User: A tryptophan between a threonine and a histidine marks one loop of the binding site on this bacterial HNH endonuclease. How do replacements in a helical minibinder fare against that site?

Target: MYAEKVNSNKKWSWQDVEGAENLTAKQRKQIKELAVNSGEIPTINMKQGTKYPDFKEADVIYKVDGKPVIKDLPESLWTKTDKEQFKWLDSQLPDGIRPEGYTWHHSEVSGKMELVEFGIHNSTWHTGGRAPGNWANAPR

Starting binder: SALEEAIAALEEVADVLDNATYQRDRQYSEIEMAEDDEEELDAAIVAALYNMKYIVDDIREATEDLDEALEALLAEIEGGGHGQ

Modelled complex:
């Protein structure tokens, strides 16, 4: 159900969950909390005193040769669109192809991009480099 | 206490709004990445609309909860909370 959608690492909405049109916002929140508390979905801790998720600690960053994929985006690209940034970032991967089920996360550290599992990245309330006042903030 | 409950409700509204902003940015990014394929673009727009629909429900509930908490706090201040 909900956990299955998150763990699929595919795009989804509550409309894709059977019976979700009959759920209240409180019930949807309870379902999310139960999935984390039961261990069906990884727990993502925020870095101490912040709203910045620690995806590295949670071991949800894609690995090449056992090392998490974290790339420094050239400063000329910091305020460009996700399409432009991700095109460049993908080109820096061994095969030039983003692995299925992963997406690029704008970390709070200037220019640092993390290749994170799509489902957990999309379902985790967080902030990052795109936030107002941070290195990647720009009109879209 | 009624004050503590009102503060918690306000913090929940702030969290829901932060999430709404995040999800909006995610949906714009997904639409942009699909813009060169008409079928993928249509799917991304539909997904974005449904995601926003559920986010609106989240915001509505959080603001209703805050309104209730504020009413309870006001009632306590106006005499409902003496010695309670």
């Amino acid at each position: 159900m909900y956990a299955e959608k998150v763990n699929s690492n595919k795009k989804w909405s509550w409309q894709d969950v059977e019976g979700a049109e009959n759920l209240t916002a409180k019930q949807r929140k309870q379902i999310k909390e139960l999935a984390v508390n039961s261990g069906e979905i990884p727990t993502i801790n925020m870095k101490q005193g912040t709203k910045y998720p620690d995806f590295k600690e949670a071991d949800v960053i894609y690995k090449v040769d056992g090392k998490p994929v974290i790339k420094d985006l050239p400063e000329s690209l910091w305020t460009k669109t996700d399409k432009e940034q991700f095109k460049w970032l993908d080109s820096q991967l061994p095969d030039g192809i983003r692995p299925e089920g992963y997406t690029w996360h704008h970390s709070e550290v200037s220019g640092k991009m993390e290749l994170v599992e799509f489902g957990i990245h999309n379902s985790t309330w967080h902030t990052g480099g795109r936030a107002p006042g941070n290195w990647a903030n720009a009109p879209r | 206490s009624a004050l503590e409950e009102a503060i918690a409700a306000l913090e929940e509204v702030a969290d829901v709004l932060d999430n709404a902003t995040y999800q909006r940015d995610r949906q714009y990014s997904e639409i942009e990445m699909a813009e060169d394929d008409e079928e993928e673009l249509d799917a991304a727009i539909v997904a974005a609309l449904y995601n926003m629909k559920y986010i609106v429900d989240d915001i509505r509930e959080a603001t209703e909860d805050l309104d209730e908490a504020l009413e309870a706090l006001l009632a306590e201040i106006e005499g409902g909370g003496h010695g309670q």

Advisor: Every structure here is modeled, and each verdict on binding is a prediction from a computed interface score, not a measurement. The tryptophan is the target's W125. Each mutant is compared with the baseline, the best binder so far, and replacements always refer to the binder.

User: What about E32P+E35R? In helix 1, E32 hydrogen-bonds to target T81 and lies against K83, while E35 forms a salt bridge with K83.

Advisor: The pair is predicted to diminish binding, and no reliable complex emerges. Proline may distort the helix and arginine may repel target K83, but their effects can't be separated.

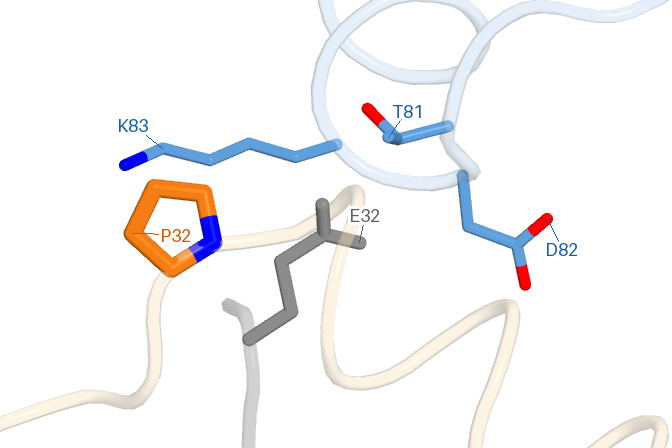
E32P near target T81, D82 and K83, with the old side chain gray, the new one orange and target residues blue. Throughout, dashed lines are the polar contacts of just the one model drawn; the description keeps to bonds found in a majority of the models.

User: And D15N+D57E? D15 pairs with target K51 and touches W125; D57, in helix 2, pairs with target R28.

Advisor: The score is essentially unchanged. N15 hydrogen-bonds to target K51 and still touches W125, while E57 keeps the salt bridge, so these conservative replacements seem to preserve the same partnerships.

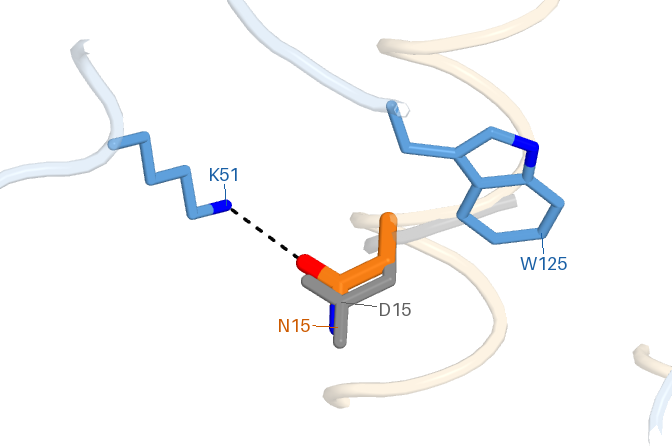
D15N beside target K51 and W125.

User: E12A+D25T+D36Q removes three acids. E12 pairs with target K29, D25 grazes R140, and the loop residue D36 pairs with K83.

Advisor: This mutant is inferior by the score, with its placement uncertain. Losing negative charge opposite basic target residues is a plausible cause, though no single replacement can be blamed.

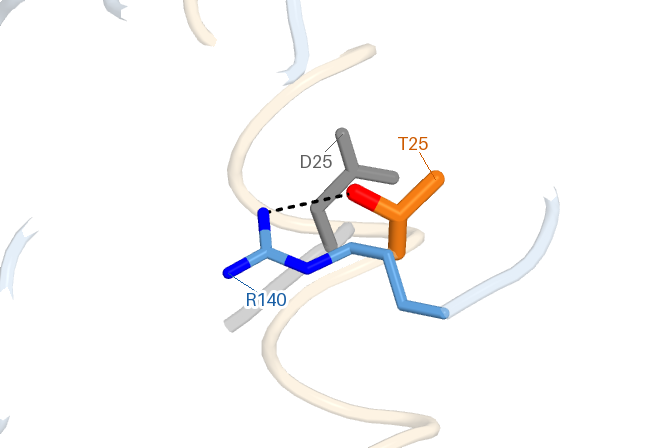
D25T near target R140.

User: How does D25L+A47L+Y50I do? D25 skims target R140, A47 skims K11 and S13, and Y50 rests on Q15.

Advisor: It is expected to hurt badly, and the binder finds no dependable position. Losing the tyrosine ring, crowding position 47 or removing the acid could each contribute.

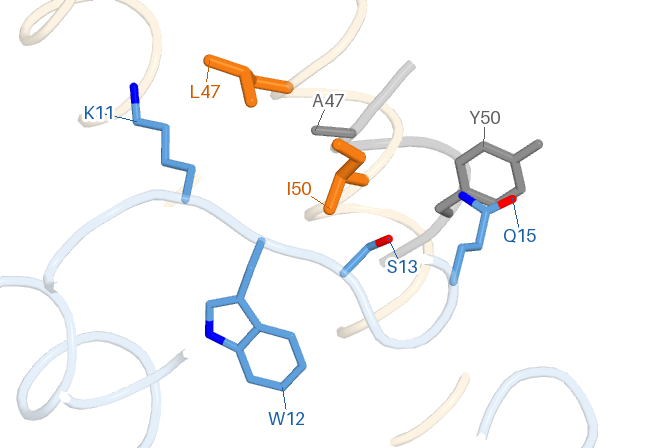
Y50I and A47L with target K11, W12, S13 and Q15.

User: Take S29W+D57E. S29 hydrogen-bonds to target D82, and D57 bridges to R28.

Advisor: Predicted binding diminishes sharply, with no trustworthy arrangement. D57E was tolerated alongside D15N, so suspicion falls on tryptophan, which may be too bulky for the serine's spot.

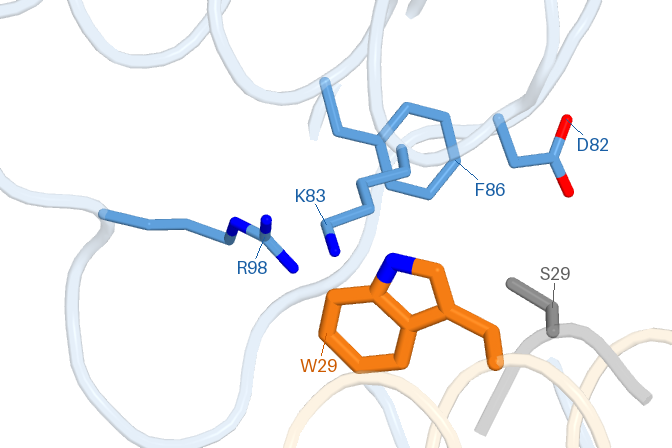
S29W with target D82, K83, F86 and R98.

User: What of Y22F+D25L? Y22 hydrogen-bonds to target H121, including its backbone, and lies against H121 and H126. D25 is at the fringe of R140.

Advisor: The mutant is far inferior by the score and doesn't dock convincingly. It removes both a hydroxyl and a charge, and this comparison alone can't say which matters.

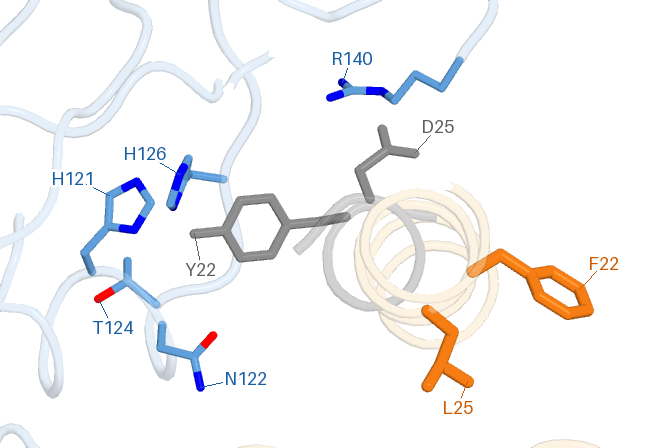
Y22F and D25L with target H121, N122, T124, H126 and R140.

User: And D25K alone, reversing the charge that brushes target R140?

Advisor: It is predicted to diminish binding greatly, leaving the complex unresolved. The faint original contact hardly explains so large an effect, though lysine could be repelled by the target's arginine.

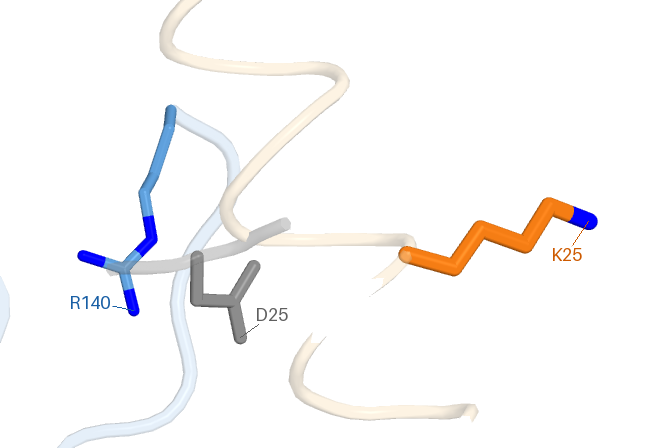
D25K near target R140.

User: S29W+D65E changes the serine bonded to target D82 and the aspartate paired with K26.

Advisor: That is expected to hurt, and the binder's placement is unreliable. Both S29W mutants fare poorly with different conservative partners, which suggests that position 29 lacks room for tryptophan.

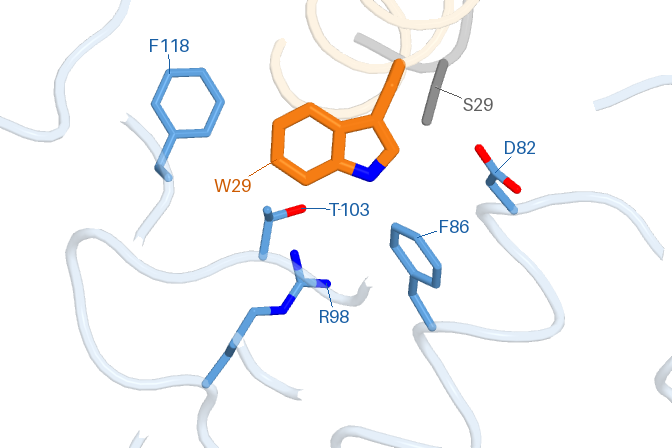
S29W with target D82, F86, R98, T103 and F118.

User: Consider N19D+N51E. N19 hydrogen-bonds to target W125 and lies against it, while N51 only brushes W12 and S13.

Advisor: Predicted binding stays about level. D19 still touches target W125 without the hydrogen bond, and E51 has no consistent partner, so that bond appears dispensable.

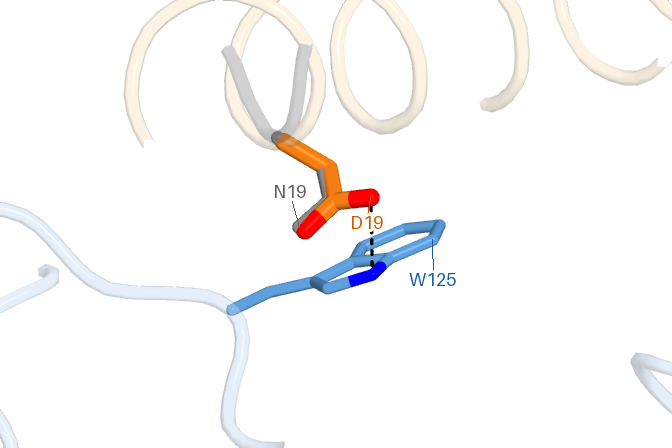
N19D beside target W125.

User: What does Y22F do by itself, given the tyrosine's hydrogen bonds to target H121 and contact with H126?

Advisor: It is predicted to boost binding and becomes the baseline. F22 nestles against target N122, T124, W125 and H126, and binder R26 gains contact with N122. Without its hydroxyl, the ring may settle more snugly against this loop. That also implicates D25L in the earlier paired mutant.

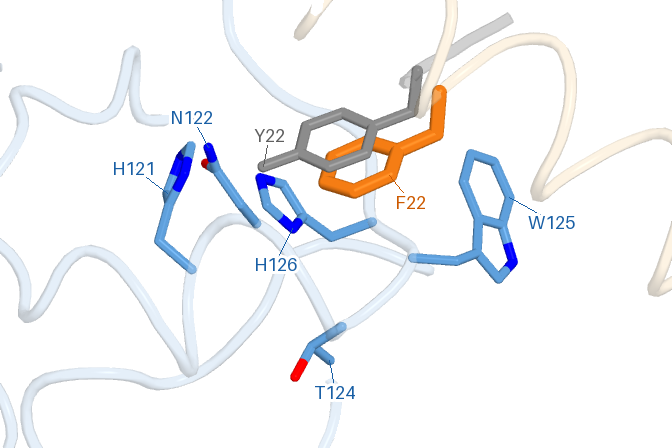
Y22F with target H121, N122, T124, W125 and H126.

User: How about E35K+Y50E? E35 pairs with target K83, and Y50 leans on Q15.

Advisor: The score barely moves. K35 has no lasting contact, while E50 still touches target Q15 and hydrogen-bonds to S13, though it sits near the like-charged D16. Binder E32 and Y54 also lose some interactions. The new bond may offset the losses.

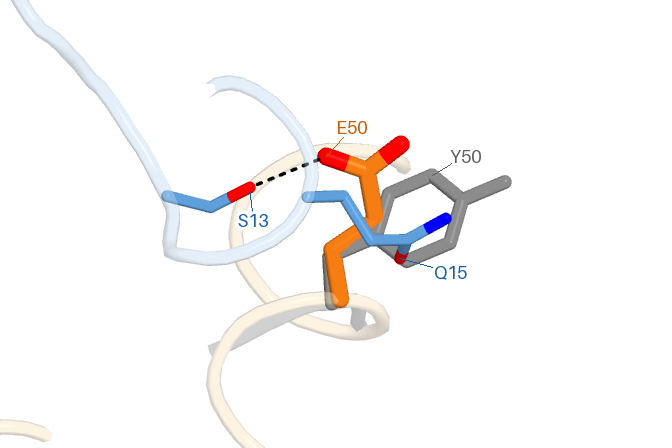
Y50E with target S13 and Q15.

User: K53H+Y54L+E61Y alters helix 2. K53 and Y54 hydrogen-bond to target Q15, Y54 also lies against W14 and R28, and E61 bonds to the backbone of A25 and K26.

Advisor: This is expected to hurt severely, and no credible complex forms in the model. Losing Y54's broad ring contact is a reasonable suspect, but the replacements aren't isolated.

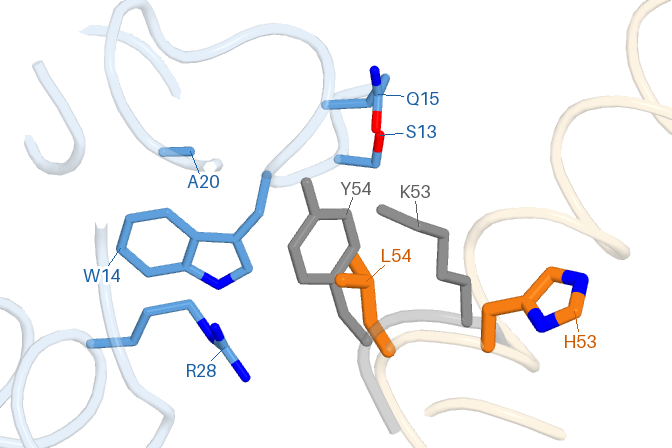
Y54L and K53H with target S13, W14, Q15, A20 and R28.

User: And A47N+E61Q? A47 has no regular partner at this point, and E61 makes those backbone bonds to target A25 and K26.

Advisor: The mutant is superior by the score, so both replacements carry forward. N47 touches target K11 and hydrogen-bonds to the backbone of W12. Q61 stays against A25 and K26 without the bonds, and contacts around helix 1 shift. Asparagine's extra reach may help, though the credit belongs to the pair.

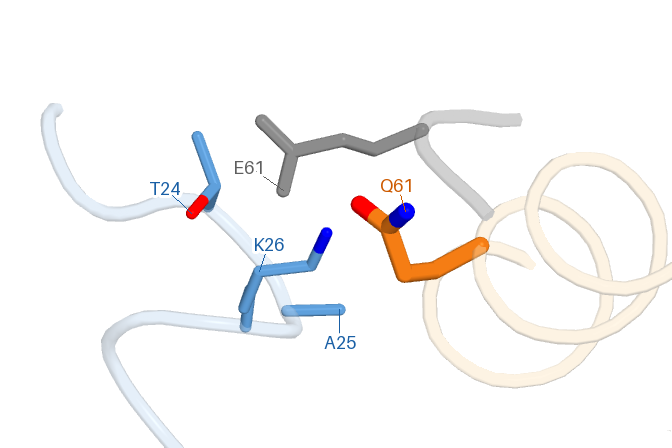
E61Q with target T24, A25 and K26.

User: What happens with L10Y+D25Q+M33L? L10 has no stable target contact, D25 now forms a salt bridge with target R140, and M33 rests on D82 and F86.

Advisor: Together they are predicted to boost binding and give the new baseline. L33 adds contact with target K83, while Y10 and Q25 have no steady partners. Binder D18 and F22 pick up target W125, although D15 loses its bridge to K51. Better packing may be responsible. Position 25 evidently can do without an acid here, so charge loss alone doesn't explain the earlier results.

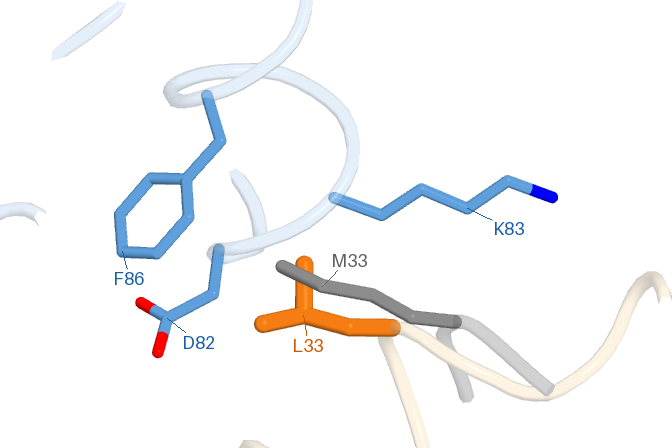
M33L with target D82, K83 and F86.

User: Then Q27L+E32K? Q27 has no persistent target contact. E32 touches target T81 and K83 and bonds to the backbone of D82, close to its negative charge.

Advisor: The combination is expected to help and joins the baseline. L27 has no steady partner either, and K32 merely grazes target K83. Binder D15 gains a hydrogen bond to target W125, and E30 one to N122. Relieving repulsion from D82 is a plausible reason, though leucine may also favor the helix.

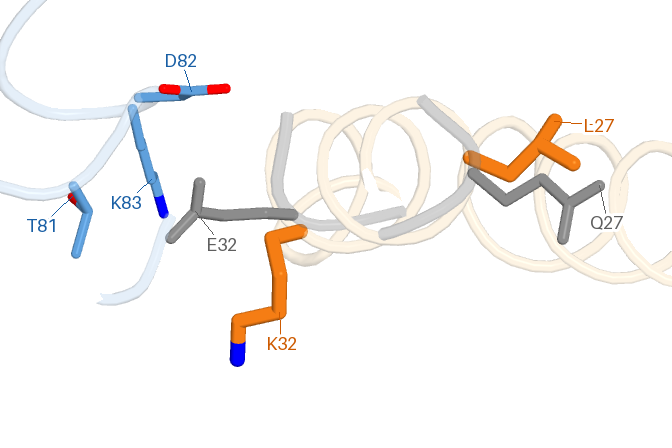
E32K and Q27L with target T81, D82 and K83.

User: What about R26S+D58N? R26 lies against target N122, and D58 pairs with R28.

Advisor: It is much inferior by the score, with no well-defined binding position. It gives up packing on one helix and a salt bridge on the other, and either loss could matter.

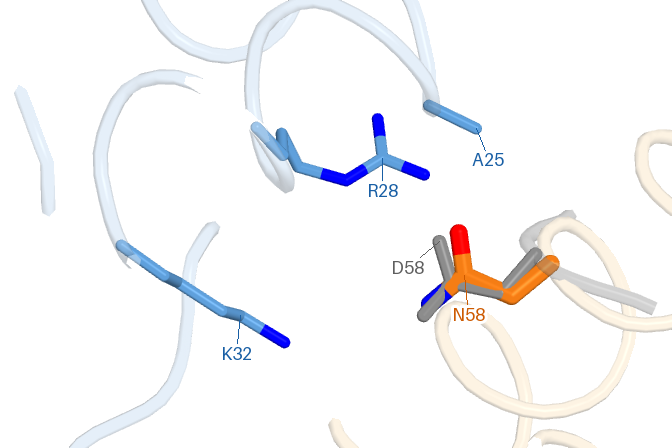
D58N with target A25, R28 and K32.

User: And E30Q? E30 touches target F118 and hydrogen-bonds to N122.

Advisor: It is expected to make little difference. Q30 loses the bond but lies against target K11 and F118, suggesting that side-chain length matters more than charge here.

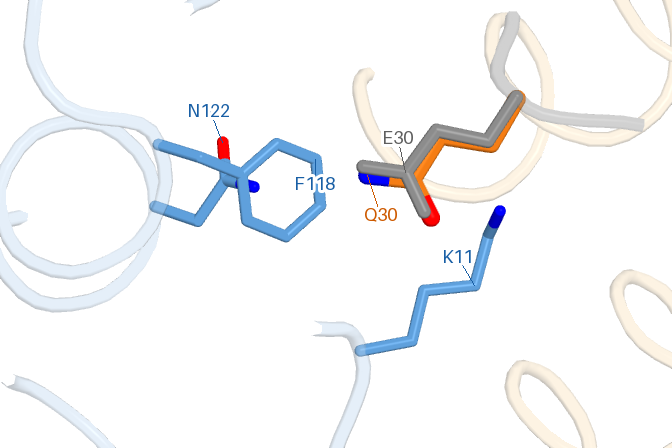
E30Q with target K11, F118 and N122.

User: How does F22L fare? F22 sits against target H121, N122, W125 and H126.

Advisor: It is predicted to diminish binding. L22 only skims target T124 and H126, and binder D15 loses its bond to W125. Leucine is hydrophobic too, but probably can't cover the loop as a flat ring does.

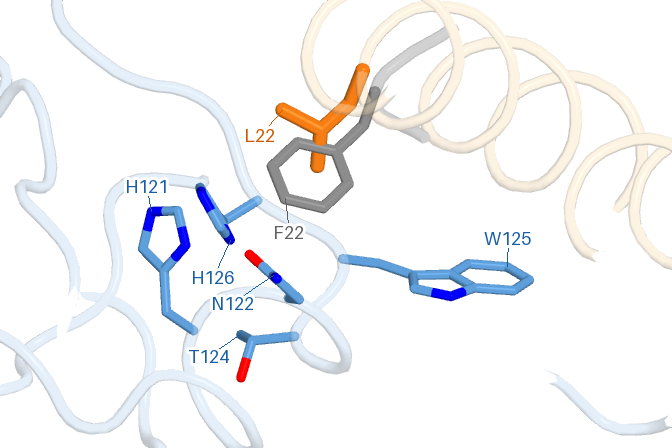
F22L with target H121, N122, T124, W125 and H126.

User: Which binder comes out best, and what does this target want?

Advisor: The best carries L10Y+Y22F+D25Q+Q27L+E32K+M33L+A47N+E61Q. It is far superior to the start by the score, and its interface is modeled with confidence.

Final binder: SALEEAIAAYEEVADVLDNATFQRQRLYSEIKLAEDDEEELDAAIVNALYNMKYIVDDIRQATEDLDEALEALLAEIEGGGHGQ

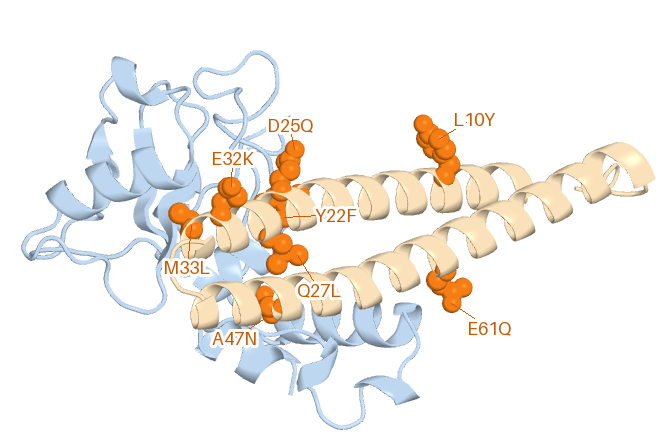
The whole final complex, with the target pale blue, the binder pale orange and side chains that differ from the start as orange spheres.

The clearest preference in the predictions is phenylalanine at binder position 22, over tyrosine or leucine, against the target's H121 to H126 stretch. They also favor a small polar residue at 29 facing target D82, leucine at 33 against F86, and asparagine at 47 by K11 and W12, though this evidence comes from combined replacements.

The favored designs keep binder R26 against target N122 and Y54 against W14, Q15 and R28. They also keep acids opposite the target's basic residues: E12 with K29, D36 with K83, D57 and D58 with R28, and D65 with K26. Positions 15, 19, 30, 35 and 50 tolerate the polar alternatives in the mutants that score about level.

The predictions argue against lysine or leucine at binder position 25 and tryptophan at 29. More tentatively, they disfavor proline or an acid at 32, and removing several contacts with the target at once.